Substitutions in a minibinder against a phage major tail protein

The target is a TP901-1 family phage major tail protein from Clostridia, possibly one domain of it.

Target sequence: MTIRKRQIQANYLKVNDKYELLGTGFTELNENPGAQSASKRYINQSSAIQSVTGYEWNTSFNADQILSEAAIEHIKSVGEMQKTGVDTEAEYIIVDLDKPAETTGFRARKLKVAIAVEAFEATEGELGMTGSFLGISDPIEGTFDTNEKTFKEGFKLKA

Starting binder sequence: GNYDFRYEDLPENLKRMFKEKEFRDLVEKPIDNMNQFIDAFESLAKKKGFPLKGADYADLGKFLMAQREQQ

None of these binders has been made or assayed; all structures and binding effects are predictions.

1. If binder asparagine 33 is changed to tyrosine and alanine 58 to asparagine, binding is expected to be far poorer. In the starting design, Asn33 hydrogen-bonds to the backbone of target Phe26 and Ala58 rests against target Phe106. The candidate cannot be placed reliably on the target, and either substitution could be responsible. The starting design remains the running best.

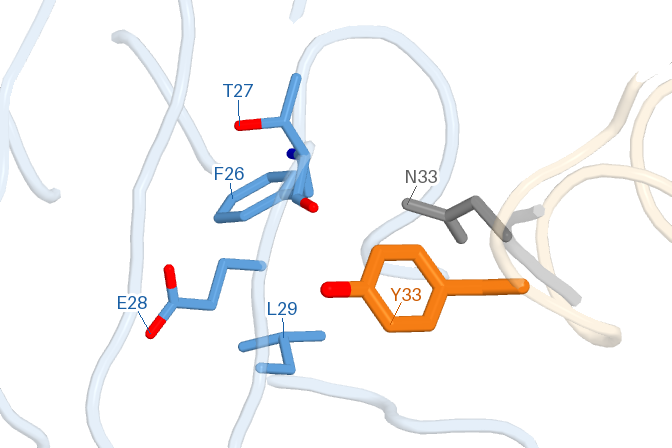
Asparagine 33 to tyrosine, overlaid on the earlier pose near target Phe26 and Thr27, with the old side chain gray, the new one orange and the target blue. In every panel, a dashed line is a polar contact in that particular model; only those that persist from model to model count as bonds in the text.

2. After changing asparagine 35 to isoleucine, the binder is predicted to bind far more loosely. Asn35, in helix 3, nestles among target Ala10, Asn11, Leu21 and Leu22, hydrogen-bonding to the Asn11 side chain and the backbones of Asn11 and Leu22. Isoleucine's side chain cannot form these bonds, which probably explains why no dependable complex emerges. The substitution is dropped.

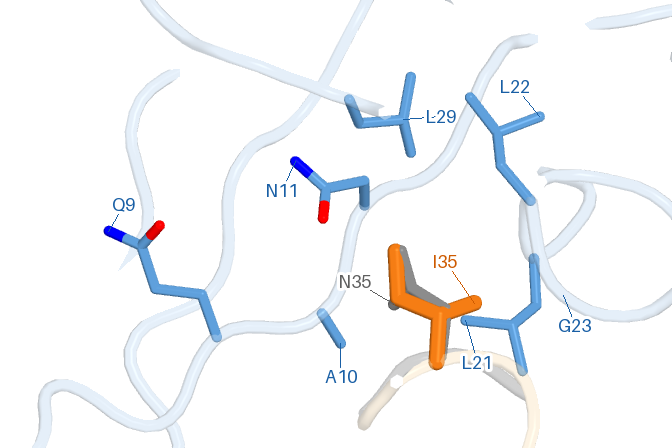
Asparagine 35 to isoleucine, overlaid on the earlier pose near target Asn11, Leu21 and Leu22.

3. Carrying binder aspartate 39 to serine and leucine 44 to valine, both in helix 3, the modelled complex appears more stable than the running best. Ser39 keeps a hydrogen bond to the target Thr24 side chain, gives up the one to its backbone, and lies against target Gly23 instead of Leu21. Binder position 44 makes no lasting contact either way. A small, neutral hydroxyl may suit this target loop, though the two effects cannot be separated. Both substitutions are kept.

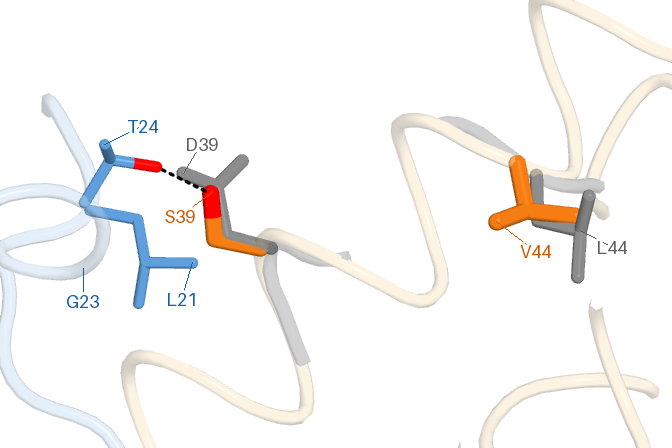
Aspartate 39 to serine and leucine 44 to valine, with target Leu21, Gly23 and Thr24.

4. Changing alanine 58 to leucine and leucine 64 to glutamine in binder helix 4 is predicted to weaken binding. Leu58 presses on target Phe106, which alanine only grazes in the running best, but Gln64 loses leucine's contact with target Ile8. Binder Met34 also leaves that isoleucine, and binder Asn33 loses its hydrogen bond. These losses may outweigh the gains, and neither substitution is kept.

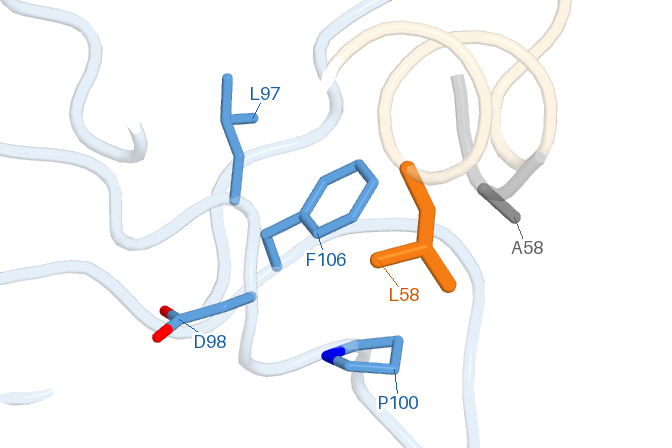
Alanine 58 to leucine, with target Leu97 and Phe106.

5. If binder alanine 58 is changed to glycine alone, binding is expected to be poorer. Gly58 only skims target Leu97 and Phe106. The binder backbone gains hydrogen bonds to target Asn147, but binder Tyr57, Met65 and Arg68 lose contacts. Glycine may loosen helix 4 in this background, and Ala58 stays.

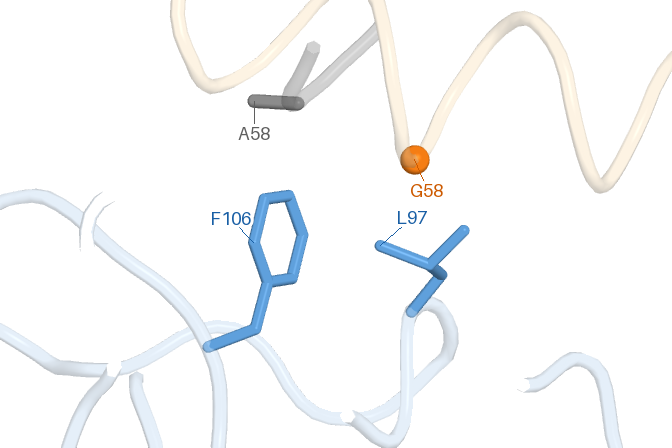
Alanine 58 to glycine, with target Leu97 and Phe106.

6. After changing isoleucine 38 to leucine in helix 3, the binder is predicted to bind more tightly. Ile38 touches target Leu21 and Leu97, whereas Leu38 touches only Leu21, so the contacts do not explain the gain. Leucine's greater preference for helices may contribute. This candidate becomes the running best.

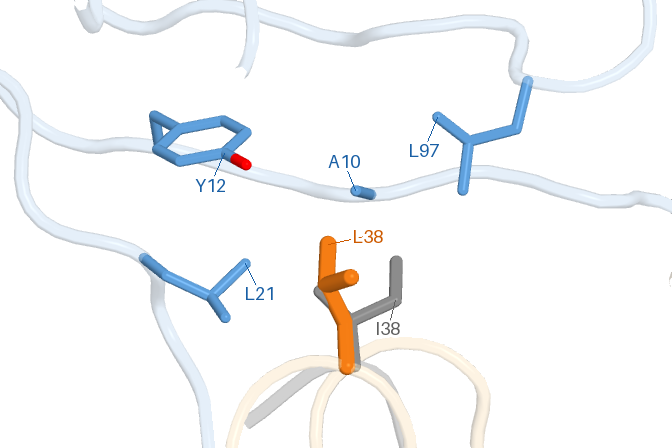
Isoleucine 38 to leucine, with target Leu21 and Leu97.

7. Carrying phenylalanine 5 to tyrosine and lysine 53 to threonine, both in binder loops, the modelled complex appears more stable than the running best. Before and after, position 5 has no persistent target contact and position 53 only brushes target Asn147. The backbone of neighboring binder Leu52 gains a hydrogen bond to that asparagine, suggesting an indirect effect of one or both substitutions. Both go forward.

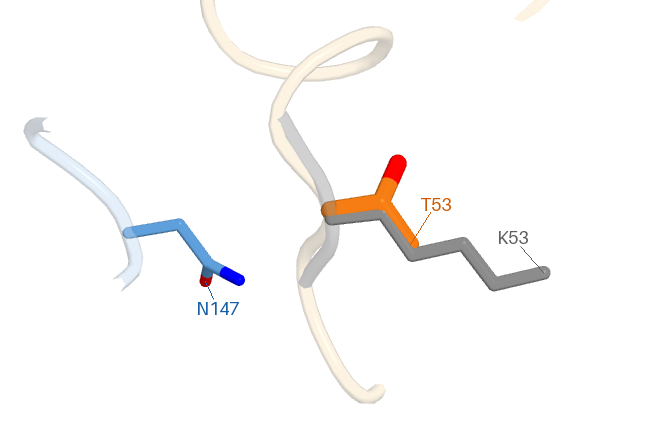
Lysine 53 to threonine, with target Asn147.

8. Changing glycine 54 to valine and alanine 58 to glycine in binder helix 4 is predicted to weaken binding greatly. Val54 fits against target Thr104, Gly105, Phe106 and Asn147, a surface Gly54 hardly reaches, while Gly58 makes only glancing contact. Elsewhere, binder Leu38, Tyr57 and Leu64 lose contact with target Leu21, Asn147 and Ile8, respectively. The local gain may come at the expense of the wider fit, and the pair is set aside.

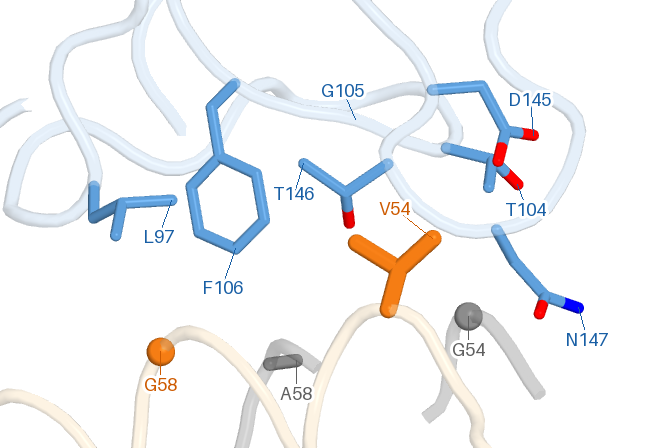
Glycine 54 to valine and alanine 58 to glycine, with target Thr104, Phe106 and Asn147.

9. If binder tyrosine 57 is changed to glutamine and alanine 58 to arginine, binding is expected to be far poorer. Tyr57 lies across target Phe106, Thr146 and Asn147, and the candidate has no trustworthy bound arrangement. Losing the aromatic ring and putting a long, charged side chain near target Phe106 are both plausible causes. Neither substitution is kept.

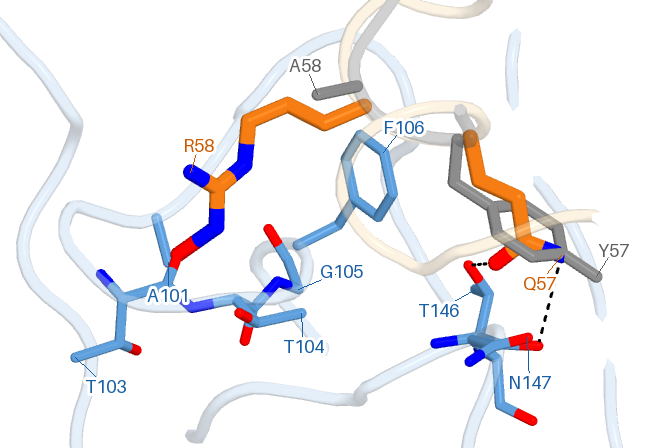
Tyrosine 57 to glutamine and alanine 58 to arginine, with target Phe106, Thr146 and Asn147.

10. After changing glycine 54 to asparagine and leucine 64 to valine, the binder is predicted to bind far more loosely. Asn54 adds hydrogen bonds to target Asp145, Thr146 and Asn147, and Val64 still touches target Ile8. However, binder Leu52 and Tyr57 lose their hold on target Asn147, and binder Leu38 leaves target Leu21. The new polar contacts may not repay these losses and the cost of shedding water. The running best stands.

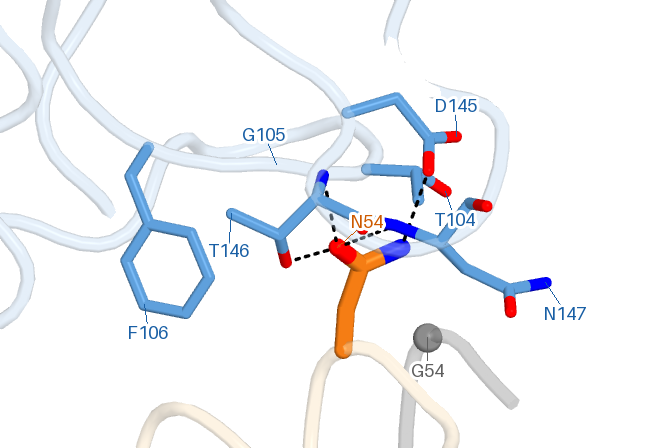
Glycine 54 to asparagine, with target Asp145, Thr146 and Asn147.

11. Carrying binder asparagine 35 to methionine and arginine 68 to lysine, the modelled complex appears far less stable than the running best. Methionine cannot reproduce the hydrogen bonds from Asn35 to target Asn11, while lysine keeps the charge with which Arg68 pairs with target Asp98. No reliable pose is found. Candidate 2 makes position 35 the likelier cause, without clearing position 68. Both substitutions are dropped.

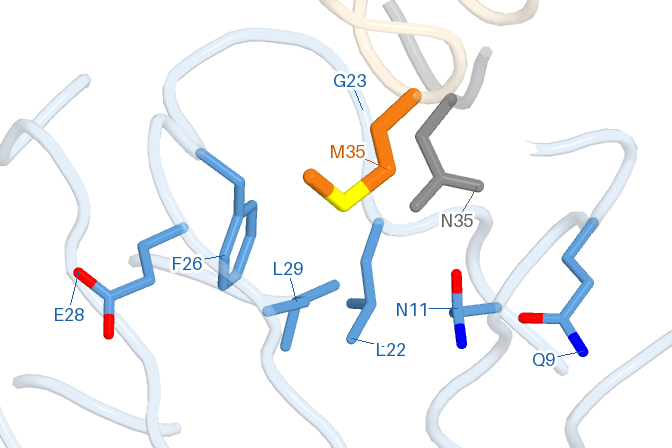
Asparagine 35 to methionine, with target Asn11 and Leu22.

12. Changing binder proline 30 to tyrosine, threonine 53 to lysine, glycine 54 to valine and alanine 58 to glycine is predicted to improve binding. Val54 settles against target Thr104, Phe106 and Asn147. Binder positions 53 and 58 remain marginal contacts, and position 30, in helix 2, still has no steady one. Binder Tyr3 now meets target Lys5 and hydrogen-bonds to the backbone of target Arg6. Candidate 8 has the same Val54 and Gly58, so the difference lies with Tyr30, Lys53 or both, perhaps through a shift in the binder's fold. All four substitutions go forward.

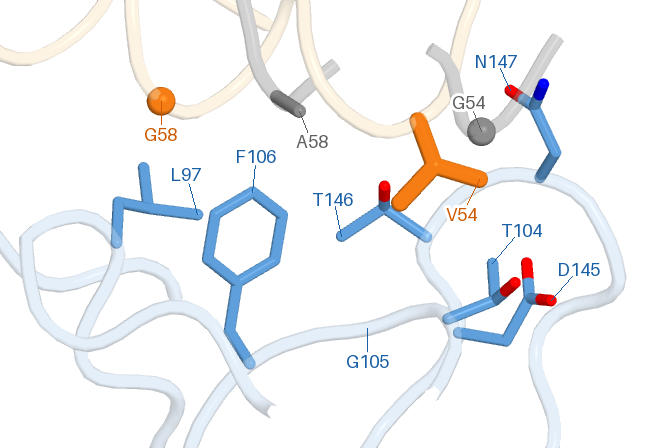
Glycine 54 to valine and alanine 58 to glycine, with target Leu97, Thr104, Phe106 and Asn147.

13. If binder asparagine 35 is changed to serine, glutamate 42 to tyrosine, valine 54 to glutamate and glycine 61 to tyrosine, binding is expected to be far poorer. The candidate removes the amide bonded to target Asn11 and the salt bridge to target Lys149, while adding charge near target Phe106 and bulk near target Ile8. Its placement is too uncertain to show which matters most, and none is kept.

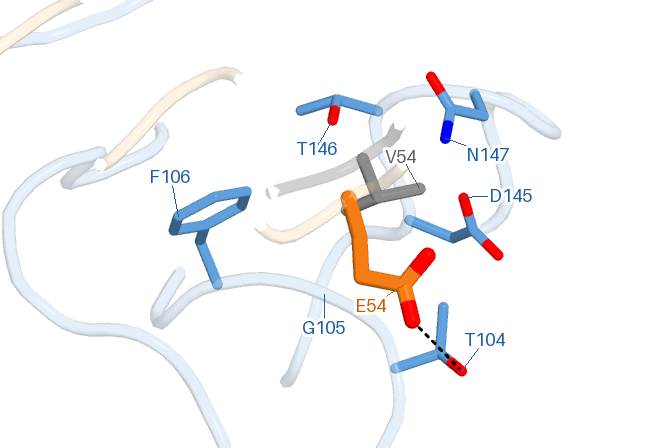
Valine 54 to glutamate, with target Phe106, Asp145 and Asn147.

14. After changing alanine 55 to tyrosine and arginine 68 to methionine in helix 4, the binder is predicted to bind far more loosely. Ala55 only grazes target Phe106, and Arg68 sits near the like-charged target Arg6. These contacts do not explain why the candidate fails to dock convincingly, although tyrosine may be too large here. The running best is unchanged.

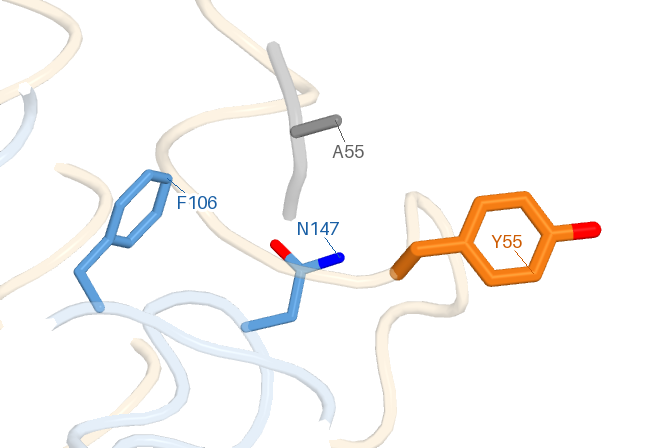
Alanine 55 to tyrosine, overlaid on the earlier pose near target Phe106 and Asn147.

15. Carrying binder asparagine 2 to serine, leucine 52 to proline, lysine 53 to histidine and arginine 68 to leucine, the modelled complex appears far less stable than the running best. Asn2, Lys53 and Arg68 offer little favorable contact, but the Leu52 backbone hydrogen-bonds to target Asn147. Proline could distort that binder loop, though without a credible pose or a single substitution to compare, this is conjecture. The candidate is discarded.

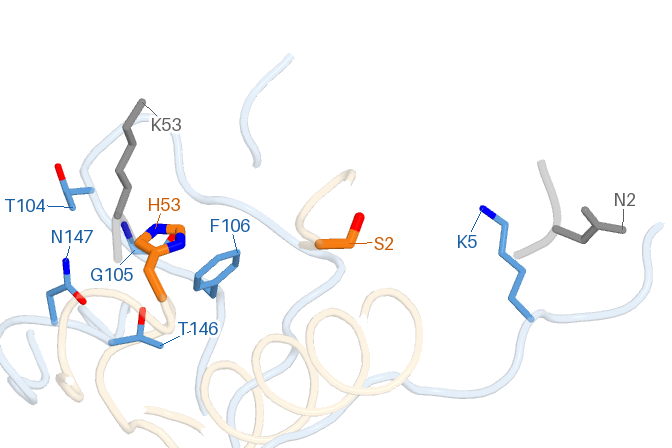
Lysine 53 to histidine and asparagine 2 to serine, overlaid on the earlier pose near target Asn147 and Lys5.

16. Changing binder glutamine 36 to tryptophan and lysine 53 to serine is predicted to weaken binding greatly. Trp36, in helix 3, spreads over target Gly23, Thr24 and Gly25 but loses glutamine's hydrogen bond to the backbone of target Phe26. Ser53, like lysine, only brushes target Asn147. The lost bond is the more apparent explanation, though it is not isolated. Neither substitution is kept.

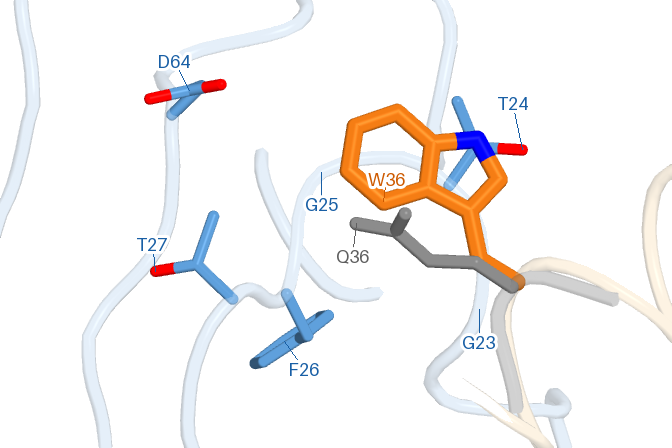
Glutamine 36 to tryptophan, with target Gly23, Thr24, Gly25 and Phe26.

The best design overall is candidate 12, predicted to bind far better than the start. It carries Tyr5, Tyr30, Leu38, Ser39, Val44, Val54 and Gly58, with position 53 back at its original lysine.

Final binder sequence: GNYDYRYEDLPENLKRMFKEKEFRDLVEKYIDNMNQFLSAFESVAKKKGFPLKVADYGDLGKFLMAQREQQ

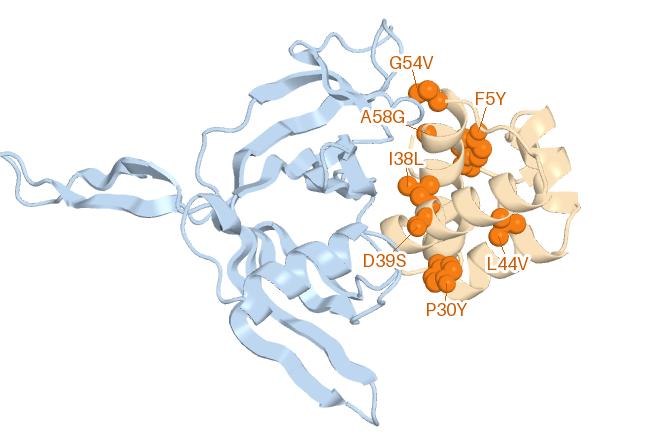
The final complex, with the target pale blue, the binder pale orange and side chains that differ from the start as orange spheres.

The predictions favor a binder whose helix 3 and preceding loop offer modestly sized polar side chains. The clearest case is Asn35, bonded to target Asn11. With less direct support, they favor Asn33 and Gln36 at the backbone of target Phe26, Ser39 at target Thr24, and acidic Glu42 opposite target Lys149. At binder position 38, leucine is preferred to isoleucine.

Around helix 4, they favor aromatic Tyr57 against target Phe106 and a Leu52 backbone able to reach target Asn147, while binder Met65 and N-terminal Tyr3 cover target Ile8. Binder Val54 with Gly58 is favored only in the background containing Tyr30 and Lys53. The predictions argue against replacing binder Asn35 and, more tentatively, against bulky residues at binder positions 36, 55 and 58, or extra contacts at one site that cost established ones elsewhere.